User: The target is an Opitutae protein, the cytotoxic translational repressor of a toxin-antitoxin stability system. Where does my nanobody sit on it?

Target: MESENAQTLSRRARGLYQVTFSDHSMRELNKLPVENQLDLVDKISNVTPAQLSEPDEAIGRFHREGITYYRVRAGDFRCYFEIKGDTLYAHYILHKNSLTDFIYRNKLPVTTETMVEQHKSFWKYLETLKKNDPS

Starting nanobody: QVQLVESGGGLVQAGGSLRLSCAASGFVSSIIMMNWFRRAPGKEREFVAAIRWSSDETFYTDSVQGRFTISRDHAKNTVSLQMNSLRPEDTAVYYCAALLQLGVNVKSYWGQGTRVTVSA

Modelled complex:
């Protein structure tokens, strides 16, 4: 009998996604305080299909132009991602203060993070972050 | 894929010292960071210390700075946490964790933990 623990861990991993970071989000991950880097990766790595089917405060779900995006929180940080087959593809990492700054600069009446994340203009702002990456 | 095994936990009086060890095995070539986290009863896990694999740069949470030292054995894929001047509030299960990067793929692995109890 091969190791039962190794087989059990492999079976559990089958319900989890392969986590990939875009070039932009990888650079943002590397800028985080070190104490937050592994915590964020761990939280993303433990996202399950069941959690994505029933979003809550920990996992937000947003439909934008035919694509479903999700957000996970890790302390003061937010990671925005999509699912491509068995891959969780992380697009953006933001500090919560970036959402607050966005509300202020755009004079939005919105007061919660989830309400900000439903605005089309917020998602356009996120796209500008990719374009401002160093080449 | 990667397995992490912690050792060295136990019972110690306040002011005492313990040395934790974490041996990494399996697909260790892509490790970029090794961490220690801890979880006290009834609390969420918290960051304790980290070491960057490429540079040996070390990082600590404020409450352990100056008392704990993280180090690695370059030959054995082992990381250690020297814990000095222990306090009862250091009582927790201590976890070794690894952050791996293989190209665009990023993954975390965790050990099962080792219990540290600091008596008054």
């Amino acid at each position: 009998m091969e190791s039962e623990n190794a087989q059990t861990l492999s079976r559990r991993a089958r319900g989890l996604y392969q986590v990939t970071f875009s070039d932009h989000s990888m650079r943002e991950l590397n800028k985080l305080p070190v104490e937050n880097q592994l915590d964020l990766v761990d939280k993303i790595s433990n996202v399950t299909p069941a959690q994505l089917s029933e979003p809550d405060e920990a996992i937000g779900r947003f439909h934008r132009e035919g694509i479903t995006y999700y957000r996970v929180r890790a302390g003061d940080f937010r990671c925005y991602f999509e699912i491509k087959g068995d891959t969780l593809y992380a697009h953006y990492i933001l500090h919560k203060n970036s959402l607050t700054d966005f509300i202020y600069r755009n004079k939005l009446p919105v007061t919660t993070e989830t309400m900000v994340e439903q605005h089309k203009s917020f998602w356009k702002y996120l796209e500008t972050l990719k374009k401002n990456d160093p080449s | 894929q990667v397995q992490l095994v912690e050792s060295g936990g136990g019972l110690v009086q306040a002011g005492g010292s313990l040395r934790l060890s974490c041996a990494a095995s399996g697909f260790v070539s892509s490790i970029i960071m090794m961490n220690w986290f801890r979880r006290a009863p009834g609390k969420e896990r918290e960051f304790v210390a980290a070491i960057r694999w490429s540079s040996d740069e070390t990082f600590y949470t404020d409450s352990v700075q100056g008392r704990f030292t993280i180090s690695r054995d370059h030959a054995k894929n082992t990381v250690s946490l020297q814990m000095n001047s222990l306090r009862p509030e250091d009582t927790a299960v201590y976890y070794c964790a690894a952050l791996l990067q293989l190209g665009v793929n990023v993954k975390s692995y965790w050990g099962q933990g080792t219990r540290v109890t600091v008596s008054a």

Model: It covers a helical face around target V34, L38 and D42, while its CDR3 loop reaches the strand at target Q18 to F21. All structures and outcomes here are computed, not measured. Numbering runs sequentially along each chain.

User: Nanobody V104, in CDR3, rests against target T20. Is predicted binding worse or better with V104->F?

Model: Better, so this becomes the working design. F104 contacts target F21, S22, D23 and M26, and forms a backbone-to-backbone hydrogen bond with F21. The ring probably covers surface that valine cannot reach.

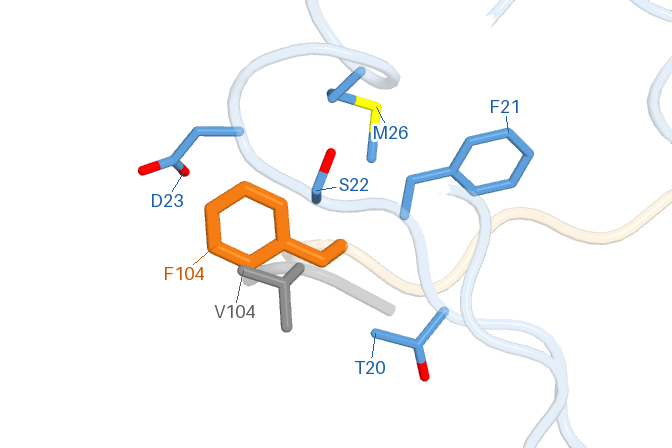
V104->F, with the old side chain gray, the new one orange, and target T20, F21, S22, D23 and M26 blue. The close-ups each come from a single predicted structure, whose polar contacts are dashed; the description keeps to bonds found in a majority of the models.

User: A98 in CDR3 grazes target L38. Is A98->G neutral for binding?

Model: No, it is predicted to be very detrimental, and A98 stays. No reliable pose emerges. Glycine may loosen the base of the loop.

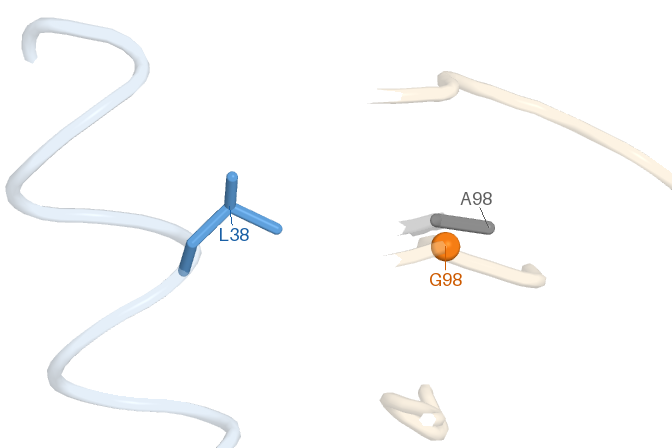
A98->G beside target L38.

User: Its neighbor A97 sits against target L38. Does A97->R make the nanobody less sticky?

Model: Yes, far less in the prediction, so A97 stays. The variant has no convincing placement, perhaps because a long, charged side chain fits poorly against leucine.

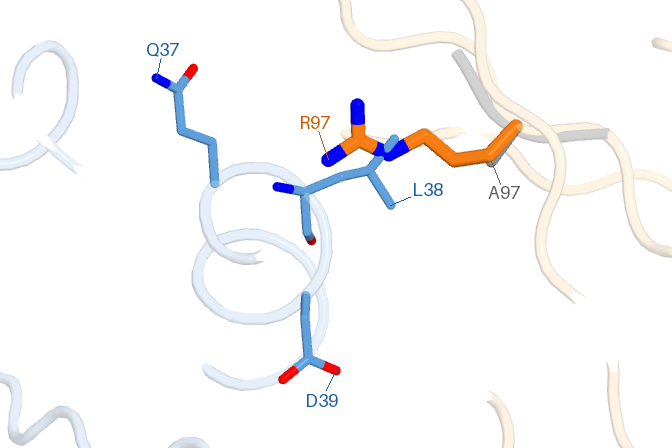
A97->R laid onto the earlier pose, with target Q37, L38 and D39.

User: Back at A98, on the fringe of target L38, is binding worse or better with A98->D?

Model: Far worse, as modelled, and alanine is kept. The binding geometry is uncertain; a charge may be hard to accommodate at the loop's base.

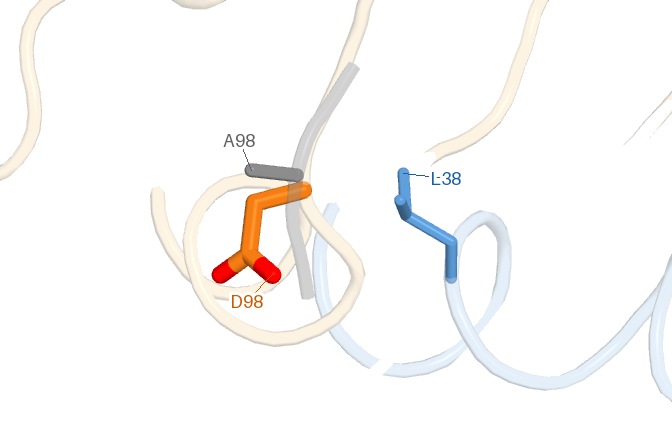
A98->D laid onto the earlier pose, near target L38.

User: N105 in CDR3 hydrogen-bonds to target T20. Is N105->R neutral?

Model: No, the predicted loss is large, so N105 remains. There is no dependable pose. Arginine is plausibly too long to reproduce the short amide's bond.

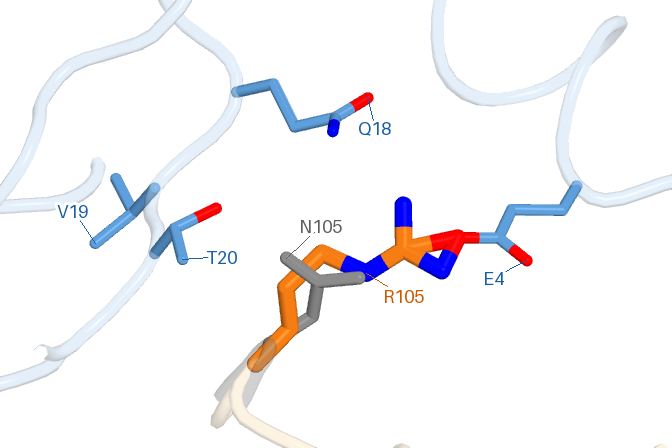
N105->R with target E4, Q18, V19 and T20.

User: N35 in CDR1 lies against target L38. Is the N35->T variant less sticky?

Model: Yes, it is computed to be much less sticky and is set aside. It finds no trustworthy pose, so contacts cannot explain the loss.

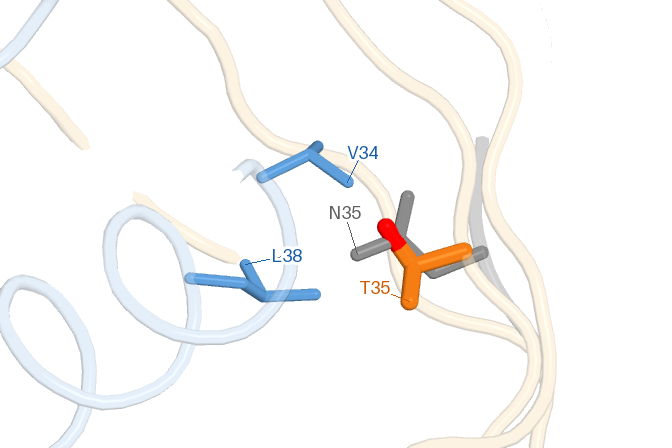
N35->T with target V34 and L38.

User: L100 in CDR3 only brushes target Q7. Is binding worse or better with L100->S?

Model: Better, by prediction, and S100 joins the working design. It makes no lasting target contact, so the interface offers no direct explanation. A small polar residue may suit a spot where leucine has little to pack against.

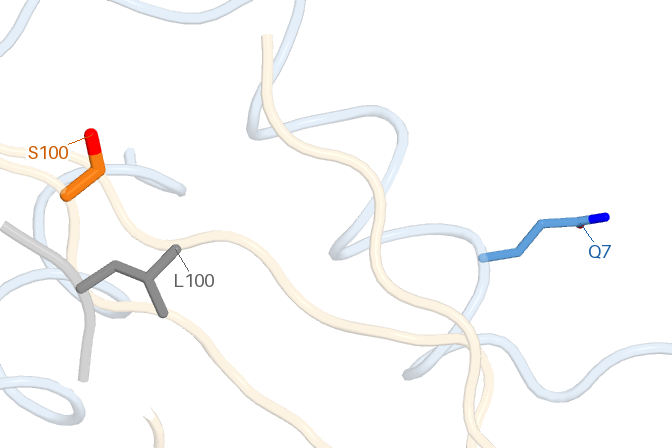
L100->S near target Q7.

User: Nanobody F104 contacts target F21, S22, D23 and M26, with a backbone bond to F21. Is F104->G neutral?

Model: No, expected binding falls sharply, and F104 stays. The pose shifts, and glycine only skims target F21 and M26. The ring probably helps hold the backbone in place as well as supplying contact.

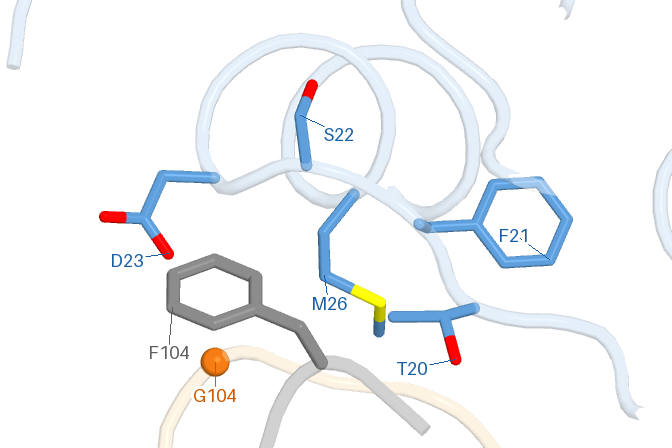
F104->G with target T20 through D23 and M26.

User: K107 in CDR3 lightly touches target Q18 and V41. Does K107->N reduce stickiness?

Model: No, it is predicted to be stickier, and N107 is carried forward. It grazes target Q7, R11, Q18 and V41. Elsewhere, nanobody Q1 gains a hydrogen bond to target S10, and nanobody F27 meets target M1 and E2. Removing a positive charge near target R11 may let that N-terminal stretch settle closer.

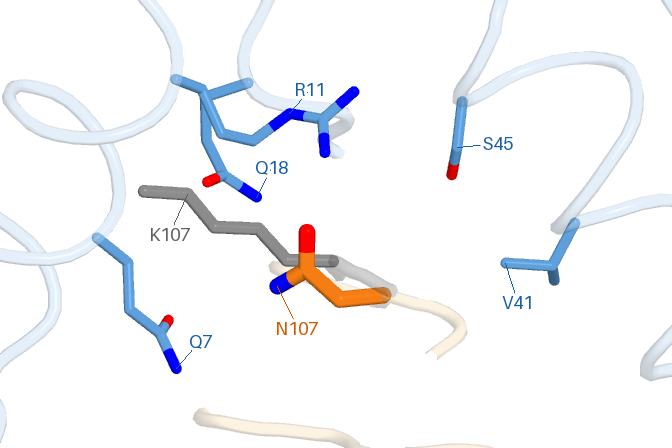
K107->N with target Q7, R11, Q18, V41 and S45.

User: Nanobody N35 still contacts target L38. Is binding worse or better with N35->V?

Model: Neither; the prediction is about the same, so N35 stays. Valine also rests on L38, and nanobody R45 is no longer close to the like-charged target K43. Since valine and threonine are similarly shaped, branching alone seems unlikely to explain threonine's loss.

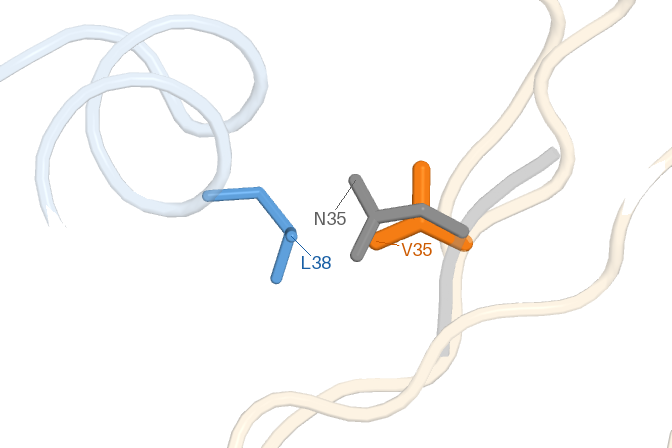
N35->V beside target L38.

User: Is A97->W neutral, where the nanobody's alanine meets target L38?

Model: No, it is modelled as highly detrimental, and A97 is retained. No credible pose results. With both arginine and tryptophan faring badly, lack of room is the likely cause.

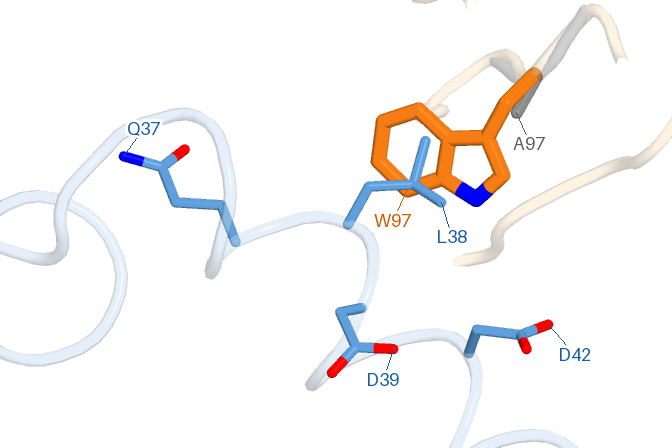
A97->W laid onto the earlier pose, with target Q37, L38, D39 and D42.

User: Nanobody N107 skims target Q7, R11, Q18 and V41. Is the N107->T variant less sticky?

Model: No, predicted stickiness is about equal, and the working design keeps N107. Threonine hydrogen-bonds to target S45, while nanobody L102 loses contact with target S3. These effects may cancel.

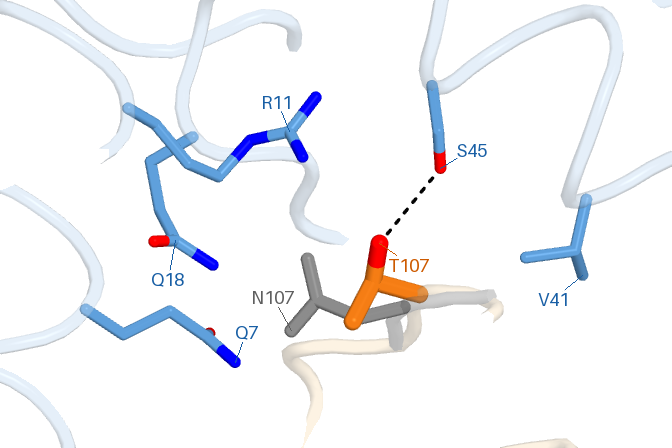
N107->T with target Q7, R11, Q18, V41 and S45.

User: Nanobody F104 now lies against target F21, D23 and M26, keeping its backbone bond to F21. Is binding worse or better with F104->Y?

Model: Better, as computed, and Y104 enters the working design. It keeps the F21 bond and adds a hydrogen bond to target D23 and a backbone hydrogen bond with target E4, though the earlier packing is no longer evident. Tyrosine's hydroxyl probably suits the aspartate.

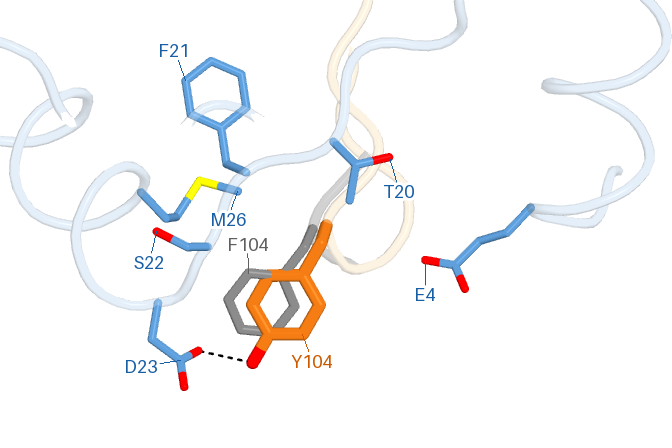
F104->Y with target E4, T20 through D23 and M26.

User: L102 in CDR3 nestles against target S3, E4 and Q7. Is L102->R neutral?

Model: No, predicted binding is weaker, so L102 stays. Arginine holds no stable target contact. Nanobody F27 loses target M1 and E2, and nanobody Y104 loses its bond to target E4 while gaining contact with S22 and M26. Leucine seems to steady the target's N-terminus.

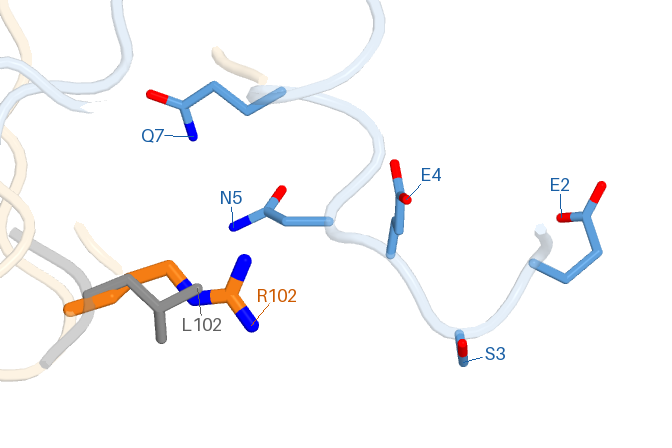
L102->R with target E2 through N5 and Q7.

User: Nanobody N105 now contacts target E4 and Q18, and hydrogen-bonds to target Q7, T20 and the E4 backbone. Does N105->P make it less sticky?

Model: Yes, far less by prediction, and N105 is kept. No reliable complex emerges. Proline lacks the side-chain amide and restricts the backbone, which probably disrupts this network.

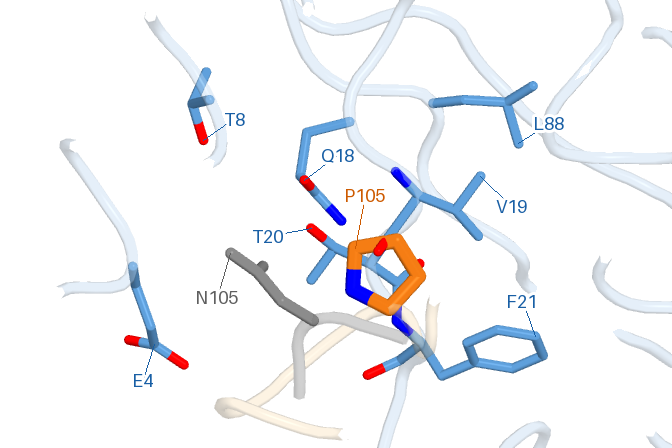
N105->P laid onto the earlier pose, with target E4, T8, Q18 through F21 and L88.

User: Which design comes out best overall?

Model: The one carrying L100->S/V104->Y/K107->N. It is predicted to bind far better than the start, with a confidently modelled interface.

Its sequence: QVQLVESGGGLVQAGGSLRLSCAASGFVSSIIMMNWFRRAPGKEREFVAAIRWSSDETFYTDSVQGRFTISRDHAKNTVSLQMNSLRPEDTAVYYCAALSQLGYNVNSYWGQGTRVTVSA

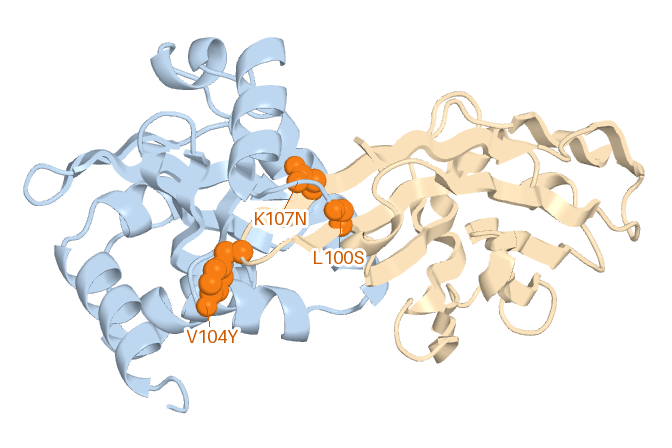
The final complex, with the target pale blue, the nanobody pale orange and the side chains of L100->S/V104->Y/K107->N as orange spheres.

User: What does this target want from a binder?

Model: The predictions favor close packing around target L38, supplied by nanobody N35, F37, A97, L99, S108 and W110. Alongside it, nanobody R45 forms salt bridges with target D39 and D42, and nanobody S108 and W110 hydrogen-bond to that same D42.

Along the target's strand and N-terminus, they favor a CDR3 with leucine at 102, an aromatic ring at 104, preferably tyrosine, and asparagine at 105. Nanobody Y104 and V106 pair their backbones with target F21 and V19, respectively. Small, uncharged polar residues suit the binder's lighter contacts: serine at 100, and asparagine or threonine at 107.

In the binder, the predictions argue against bulk at 97, glycine or aspartate at 98, arginine at 102, glycine at 104, and arginine or proline at 105. At 35 they tolerate valine but disfavor threonine.